What makes a minibinder better against a BamE domain-containing protein from Pseudomonadota

The surface in question is built mostly from strands. One long strand near the target's C-terminal end alternates small polar residues with charged ones of both signs, and beside it lie parts of neighboring strands carrying aromatic and acidic side chains, plus loops with greasy and lysine residues. A binder there has to satisfy backbone, charge and ring surfaces together. The target is an outer membrane protein assembly factor BamE domain-containing protein, and the binder is a 64-residue minibinder. Nothing here was tested at the bench: the structures and the outcomes alike came out of a structure prediction model.

Target sequence: MRRLLTLLLGALTMLGLSGCDAVNMQDLKPGVSTGYDVRDKLGKPGIEWRNDDGSVTWEYTRQPEGTQCFMATIGPDNILKSLENVLTPQNFARVAPGWNRDQVRRLLGKPRSVQKFALKKEEVWDWRLPAEFSAEVFFNIHFDEDGKVTGTSRSTETKG

Starting binder sequence: MKVRVYKVPWKGKGDLVKRLRVYEDGRAIVEIKDDVSEEDYNYVVDYFKDYFDDDTKVTFERVQ

Predicted structure:
């Protein structure tokens, strides 16, 4: 249901208005919304990345419970440039052997979980994806002991 | 009981392993393709013998 927008006294458009817009992602518009608007609607980001062009990118993950992770890029002018789900096949294909943890987190956001396989010195990050045939689906990235990507995989989770 | 199933979960073993099943109770089953030789089967067993920590009970099965 739509959120209730509380208008300040003196606002000319508040004539018993029943249609306060919902506070959610759909209210954020690239080229219009500010970084303040993004924080007001989405809260504190999980991490901030500073980009070479002076913009910043804020991580808003829906993991571990959801299947998306949003990245909001705010220009040096404080205007939202983009707001995108990054958990996509296109981005998964960009992950390459030799990438480090920061490169992966910058691309895909905070993982759902981090699992270490002791003695093999491997660390596996996963992200929840939309279910397939009622099975939970995950994208996985495998790191060696030096924190470098060695490969990716997909997995499913079901009741056994 | 939940089980997590990996397809091509680990590099370095060629196309000998069909699936890796990991159970929440600490078991893991390495499903080896049923047409692999005894030599390749033993190679997979040696590869995985130290792959998991001591808390994981690892078994190996030939599957289609």
């Amino acid at each position: 249901m739509r959120r209730l927008l509380t208008l300040l006294l003196g606002a000319l458009t508040m004539l018993g208005l029943s249609g306060c817009d919902a506070v959610n992602m759909q209210d954020l518009k690239p080229g219009v919304s500010t970084g303040y608007d993004v924080r007001d609607k989405l809260g504190k980001p999980g991490i901030e990345w500073r980009n070479d062009d002076g913009s910043v990118t804020w991580e808003y993950t829906r993991q571990p419970e959801g299947t998306q992770c949003f990245m909001a890029t705010i220009g040096p002018d404080n205007i939202l440039k983009s707001l995108e789900n990054v958990l996509t096949p296109q981005n998964f294909a960009r992950v390459a052997p030799g990438w480090n943890r920061d490169q992966v987190r910058r691309l895909l956001g905070k993982p759902r979980s981090v699992q270490k396989f002791a003695l093999k010195k491997e660390e596996v990050w996963d992200w929840r994806l939309p279910a397939e045939f009622s099975a939970e689906v995950f994208f996985n990235i495998h790191f060696d002991e030096d924190g470098k990507v060695t490969g990716t995989s997909r997995s499913t989770e079901t009741k056994g | 009981m939940k089980v997590r199933v990996y397809k091509v979960p680990w590099k370095g073993k060629g196309d000998l392993v069909k699936r890796l099943r990991v159970y929440e109770d600490g078991r893991a089953i390495v499903e080896i393709k049923d047409d692999v030789s005894e030599e390749d089967y033993n190679y997979v067993v040696d590869y995985f013998k130290d792959y998991f920590d001591d808390d994981t009970k690892v078994t190996f099965e030939r599957v289609q």

On the target, the long strand covers roughly Val149 to Lys159, with Glu122, Asn140 and His142 on nearby strands and Leu119 and Lys120 in a loop. The starting binder was the first baseline, and the model could not place it on the target with any confidence, so it has no contacts worth describing. Each variant below is compared with the baseline of its moment.

The first variant changed four residues in the binder's first strand: Val3His, Arg4Gln, Val5Thr and Trp10Ser. It was predicted to impair binding, so the baseline stayed. Neither version had a trustworthy placement, so contacts cannot explain the drop. In chemical terms, the swaps removed a positive charge, two greasy side chains and a large aromatic ring.

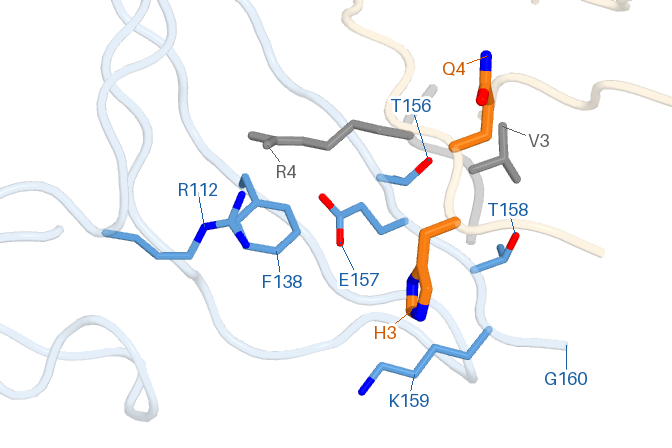
Close-up of Val3His and Arg4Gln, with the old side chains gray, the new ones orange and target residues blue, including Arg112, Phe138, Glu157 and Thr158. In every panel, a dashed line is a polar contact in that particular model; the discussion ignores those that don't recur across predictions.

The next variant carried Val3Arg, Arg4Asp and Pro9Tyr, all in the same strand. It too was expected to be a weaker binder than the unchanged baseline. Position 4 went from positive to negative and position 3 gained a positive charge, but again there was no reliable placement from which to judge either.

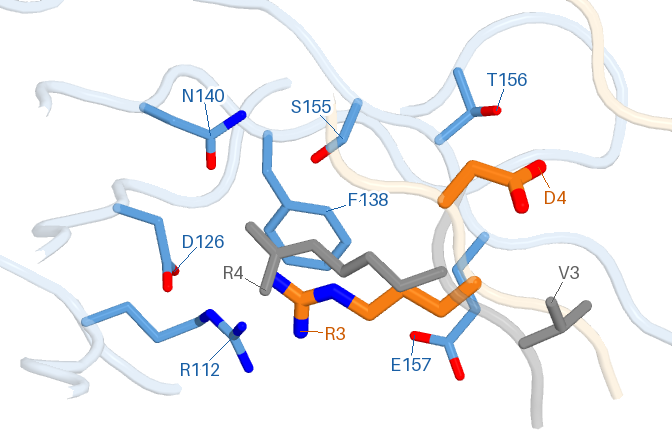
Close-up of Val3Arg and Arg4Asp, with target residues including Arg112, Asp126, Asn140 and Glu157.

Two neighbors in strand 1 changed next: Val8Leu and Pro9Asn. Predicted binding was far stronger, and this variant became the baseline. It also had a confident placement, with the binder's first strand paired to the target's long strand. Asn9 formed a backbone-to-backbone hydrogen bond with the target's Thr152 and another hydrogen bond to that residue, while Leu8 made only slight contact with Thr152 and Ser153. A likely reason is that proline lacks the backbone N-H that strand pairing normally uses, though the two swaps were not separated.

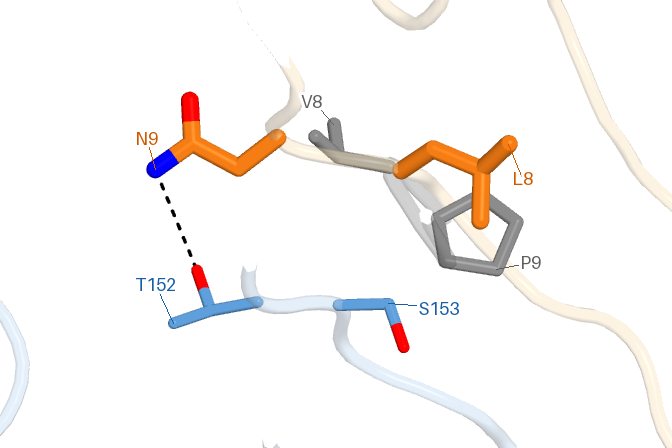
Close-up of Val8Leu and Pro9Asn, with the old binder laid onto the new pose and target residues Thr152 and Ser153 shown.

Then came Val3Ile, Lys7Glu and Asn9Pro in strand 1, with Asp50Gly in a loop. This variant was predicted to bind far more weakly, and the baseline was kept. Before the swaps, the backbones of Val3, Lys7 and Asn9 paired with the target's Thr158, Arg154 and Thr152, and Asp50 lightly touched Leu119 and Lys120. Afterwards no confident placement remained. Restoring proline at position 9 probably hurt the pairing, but four swaps came together and the loss cannot be assigned to one.

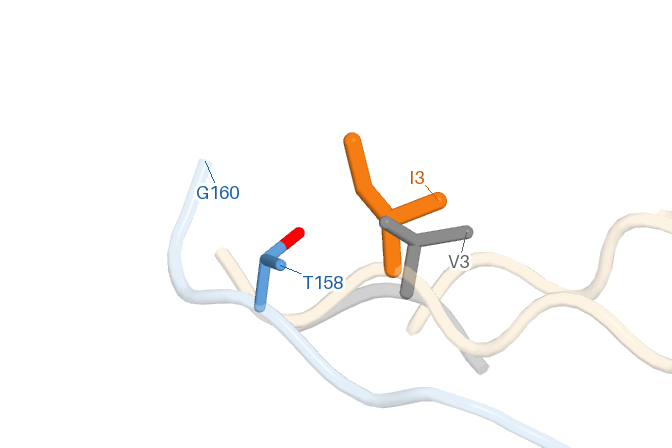
Close-up of Val3Ile, with target residues Thr158 and Gly160.

Another variant combined Val5Asn and Lys7Tyr in strand 1, Phe48Tyr in the helix and Phe52Trp in the loop after it. Predicted binding was stronger, and all four swaps were carried into the new baseline. The contacts do not account for the gain. Positions 5 and 7 kept their backbone pairing with the target's Thr156 and Arg154, and position 48 had no steady contact either way. Phe52 had packed against the target's Phe117, which Trp52 only grazed. Two hydrogen bonds were lost as well, from the binder's Trp10 side chain to the backbone of Thr152 and from Tyr51 to His142.

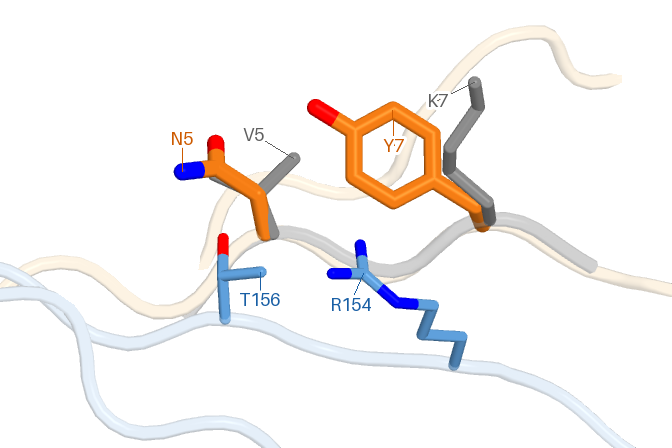
Close-up of Val5Asn and Lys7Tyr, with target residues Arg154 and Thr156.

Asn5Lys, Tyr7Thr and Asp53Asn followed, two in the strand and one in the loop. The model expected a much weaker binder, and the baseline did not move. Asn5 and Tyr7 had been paired through their backbones with Thr156 and Arg154, and Asp53 had rested against Ala118 of the target. The confident placement vanished, so the contacts cannot say which swap mattered most.

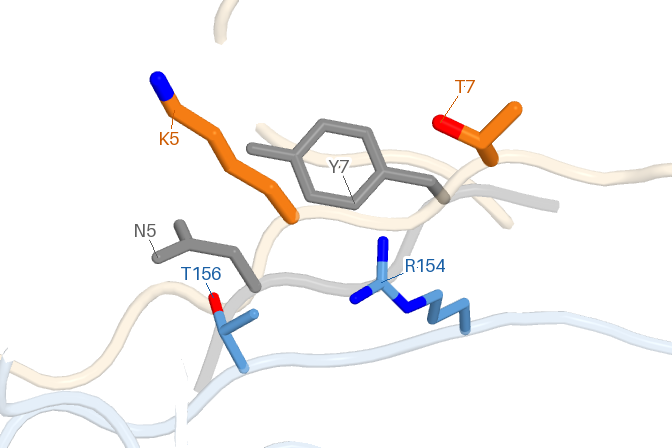
Close-up of Asn5Lys and Tyr7Thr, with target residues Arg154 and Thr156.

The following variant held Lys2Val, Val3Leu and Asn9Thr in strand 1 and Asp53Phe in the loop. It was predicted to impair binding severely, leaving the baseline in place. Lys2 had packed on the target's Glu157, Val3 had paired with Thr158, Asn9 had paired with, hydrogen-bonded to and packed on Thr152, and Asp53 had sat against Ala118. None of this survived with confidence. Losing the positive charge beside Glu157 may have contributed.

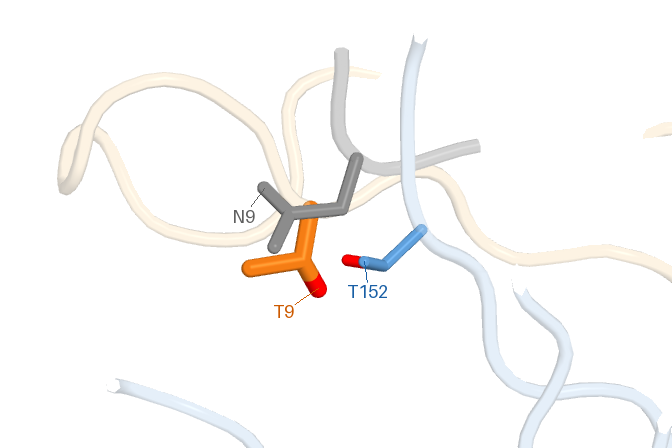
Close-up of Asn9Thr, with target residue Thr152.

A smaller variant paired Tyr7Glu in the strand with Gly12Pro in the loop that follows. Predicted binding was weaker, and neither swap was kept. Glu7 held the same backbone pairing with Arg154 as Tyr7, and position 12 had no steady contact before or after, so the contacts leave the drop unexplained.

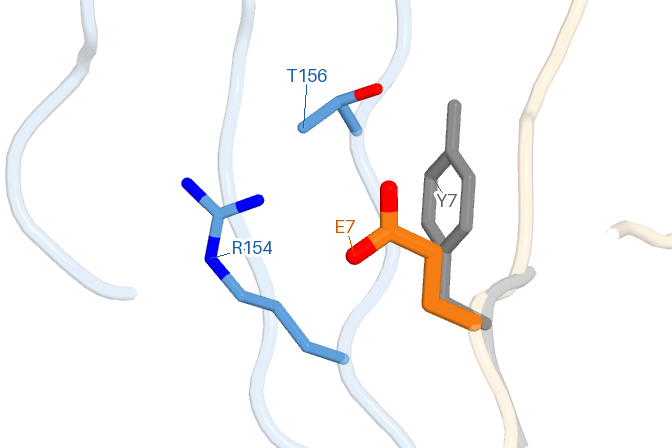
Close-up of Tyr7Glu, with target residues Arg154 and Thr156.

Asn5Leu in the strand was then tried with Asp46Arg in the helix. This was expected to be a far weaker binder, and the baseline stood. Leu5 still paired with Thr156. Asp46 had lightly touched the target's Lys120, whereas Arg46 had no steady contact, perhaps because two positive charges repel. Nearby, Asp50 gained a salt bridge with Lys121, Tyr51 packed on Lys121 and Trp52 on Leu119, but Tyr47 and Tyr51 both lost hydrogen bonds to Glu122.

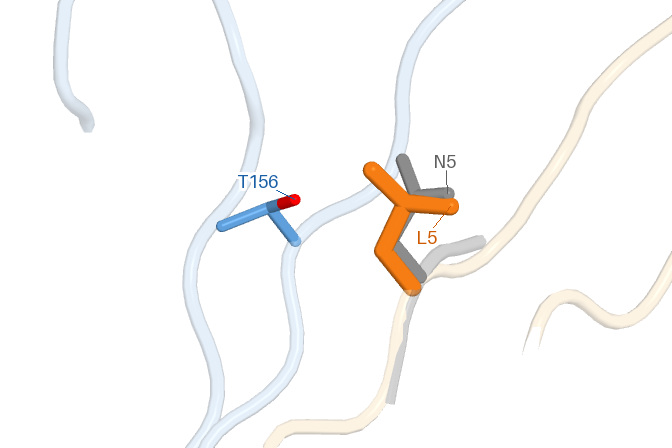
Close-up of Asn5Leu, with target residue Thr156.

Four strand swaps came next: Asn5Val, Tyr7Ile, Leu8Gly and Asn9Pro. The model predicted much weaker binding, and the baseline remained. Val5 and Ile7 kept their pairing with Thr156 and Arg154, and Gly8 still made only light contact. Pro9 packed on Thr152 but lost both the backbone pairing and the other hydrogen bond, in keeping with proline's missing N-H. The binder's Trp10 also stopped packing on Gly151.

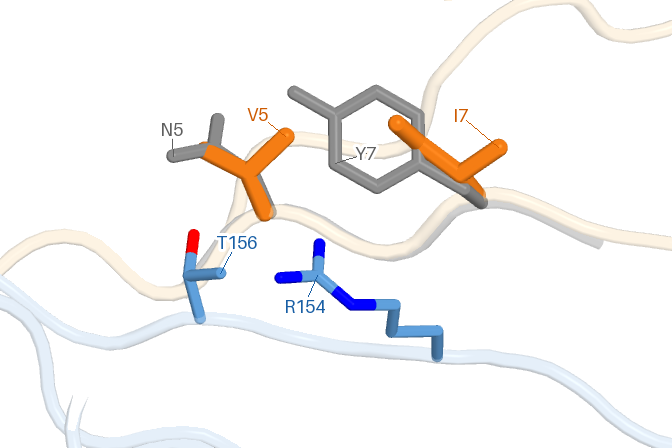
Close-up of Asn5Val and Tyr7Ile, with target residues Arg154 and Thr156.

Lys2Arg and Asn5Ile were combined with Ile32Leu in strand 3 and Asp46Glu in the helix. Predicted binding was weaker, so the baseline was retained. On contacts alone this looks surprising: Arg2 formed salt bridges with the target's Glu136 and Glu157 and packed on Glu157 and Lys159, and the backbone of Glu46 hydrogen-bonded to Lys120. Ile5 kept its pairing, and position 32 had no steady contact either way. The contacts do not explain the result.

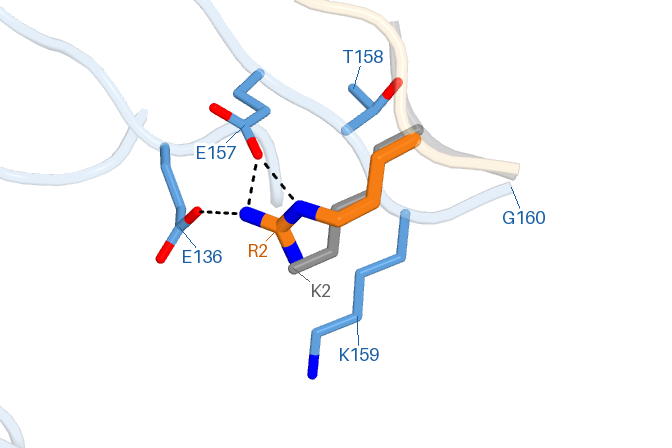
Close-up of Lys2Arg, with target residues including Glu136, Glu157 and Lys159.

Three aromatic residues changed in the variant after that: Tyr6Met and Trp10Leu in the strand and Tyr47Leu in the helix. It was predicted to bind far more weakly, and the baseline held. Tyr6 had packed on the target's Asn140 and Ser155, and Trp10 on His142 and Gly151. Tyr47 had hydrogen-bonded to Lys120 through its backbone and also to Glu122. The confident placement was lost, plausibly because the replacements offer no aromatic ring.

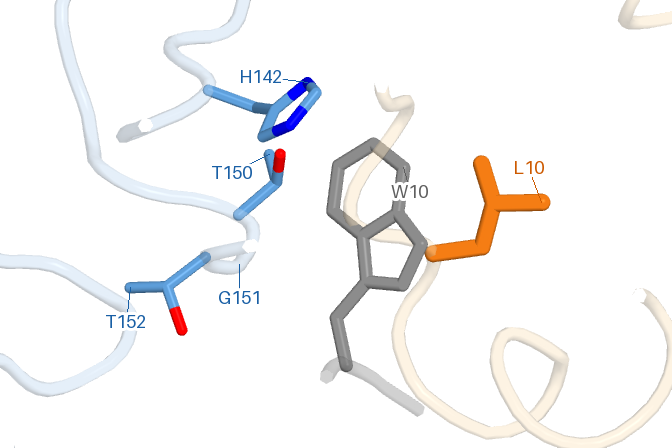
Close-up of Trp10Leu, with the variant laid onto the earlier design's pose and target residues His142, Thr150, Gly151 and Thr152.

Met1Ile, Lys2Thr, Asn5Leu and Tyr47Ala were then tried together, spanning the binder's start and its helix. A much weaker binder was expected, and the baseline was unchanged. Met1 had paired through its backbone with Gly160, Lys2 had packed on Glu157, Asn5 had paired with Thr156, and Tyr47 had bonded to Lys120 and Glu122. No confident placement was left. Alanine cannot replace tyrosine's ring or hydroxyl, but that is only one candidate among four swaps.

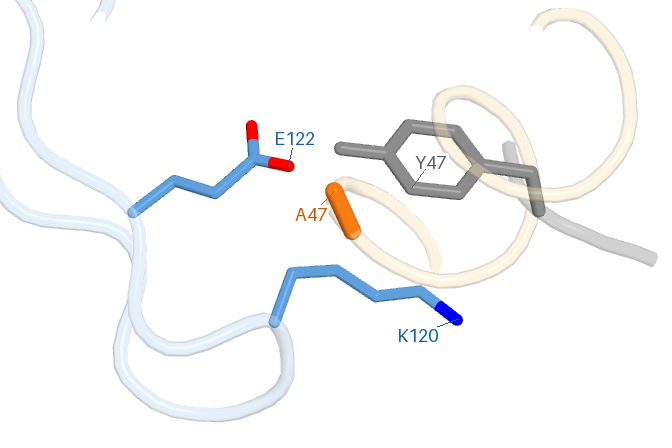
Close-up of Tyr47Ala, with the variant laid onto the earlier design's pose and target residues Lys120 and Glu122.

Val3Ile, Asn5Val and Tyr7Glu, all in strand 1, made up another variant. It was predicted to improve binding and became the baseline. All three positions kept their backbone pairing, with Thr158, Thr156 and Arg154, and Ile3 also packed on the target's Gly160, as its larger greasy side chain might allow. Trp10, itself unchanged, gained packing on Ala96, Pro97 and Val149 while giving up His142. Which swap drove the gain is not known.

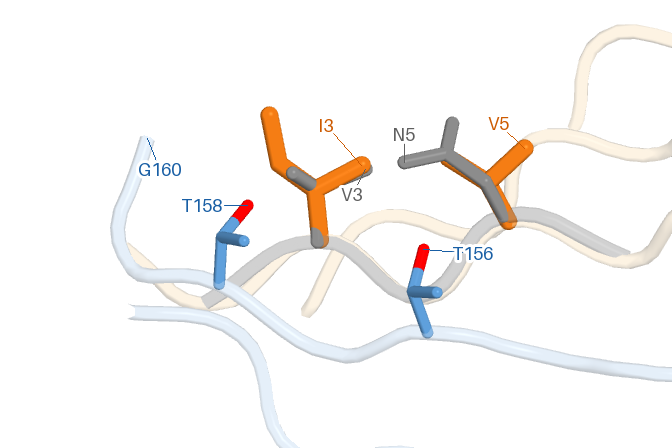
Close-up of Val3Ile and Asn5Val, with target residues Thr156, Thr158 and Gly160.

Lys11Gly at the end of the strand was joined by Lys13Phe and Trp52Phe in loops. Predicted binding was weaker, and the baseline was kept. Lys11 had formed a salt bridge with the target's Glu122 and packed on His142 and Gly151, while Gly11 only brushed Thr150 and Gly151. Glycine has no charge to offer Glu122, which probably counted. Phe13 found no steady contact, Phe52 lightly touched Leu119 instead of Phe117, and Asp50 lost its salt bridge with Lys120, although Trp10 gained packing on Val95.

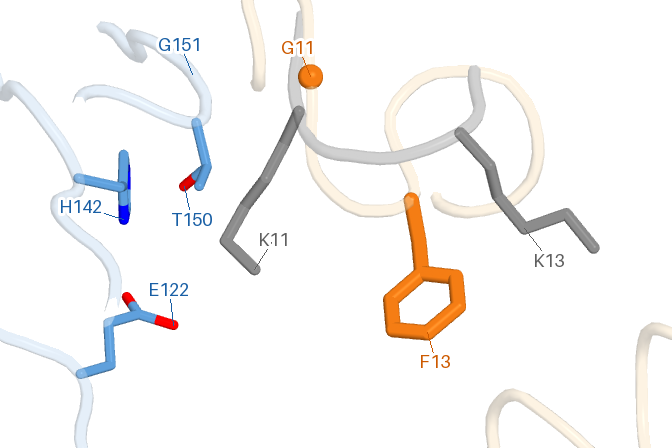
Close-up of Lys11Gly and Lys13Phe, with target residues Glu122, His142, Thr150 and Gly151.

Glu7Asp and Lys11His, both in strand 1, formed the next variant. It was expected to be a far weaker binder, and neither swap was carried forward. Asp7 kept its pairing with Arg154. His11 still packed on His142 and Gly151 but lost the salt bridge with Glu122, perhaps because histidine is mostly uncharged at neutral pH.

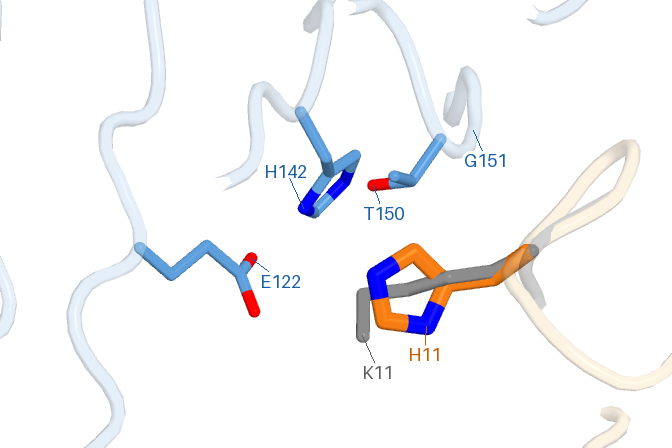
Close-up of Lys11His, with target residues Glu122, His142, Thr150 and Gly151.

The best design overall is therefore the variant that brought in Val3Ile, Asn5Val and Tyr7Glu. Its predicted binding is far stronger than the start's, and its placement is confident. Relative to the start it carries Val3Ile, Lys7Glu, Val8Leu, Pro9Asn, Phe48Tyr and Phe52Trp, with position 5 back to valine.

Final binder sequence: MKIRVYELNWKGKGDLVKRLRVYEDGRAIVEIKDDVSEEDYNYVVDYYKDYWDDDTKVTFERVQ

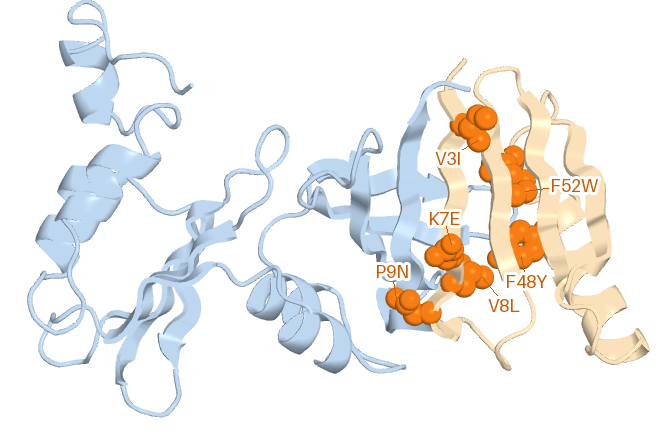
The whole final complex, with the target pale blue, the binder pale orange and side chains that differ from the start as orange spheres.

What this target wants, as far as the predictions favor anything, is first of all a well-paired strand. Binder positions 1, 3, 5, 7 and 9 pair through their backbones with the target's Gly160, Thr158, Thr156, Arg154 and Thr152. Position 9 favors asparagine; proline there never appeared in an improved variant, and threonine came with a loss. Position 3 suits a greasy side chain, with isoleucine in the best design, although it also appeared in a failed group. Positions 5 and 7 are less clear: valine and asparagine at 5, and tyrosine and glutamate at 7, all occurred in improved designs, and keeping the pairing did not guarantee success.

Around that strand, the predictions favor lysine at position 2 near Glu157, arginine at 4, which forms a salt bridge with Glu157 in the final design, and lysine at 11 facing Glu122. They also favor aromatic residues at 6 and 10, and tyrosine at 47 and 51, where both hydrogen-bond to Glu122. Acidic residues at 46 and 50 sit sensibly near Lys120. The things to avoid are proline in the pairing strand, loss of the charge at 11, small or non-aromatic replacements for Trp10 and Tyr47, and a positive charge at 46. Most of these swaps were tested in groups, so treat them as leanings rather than rules.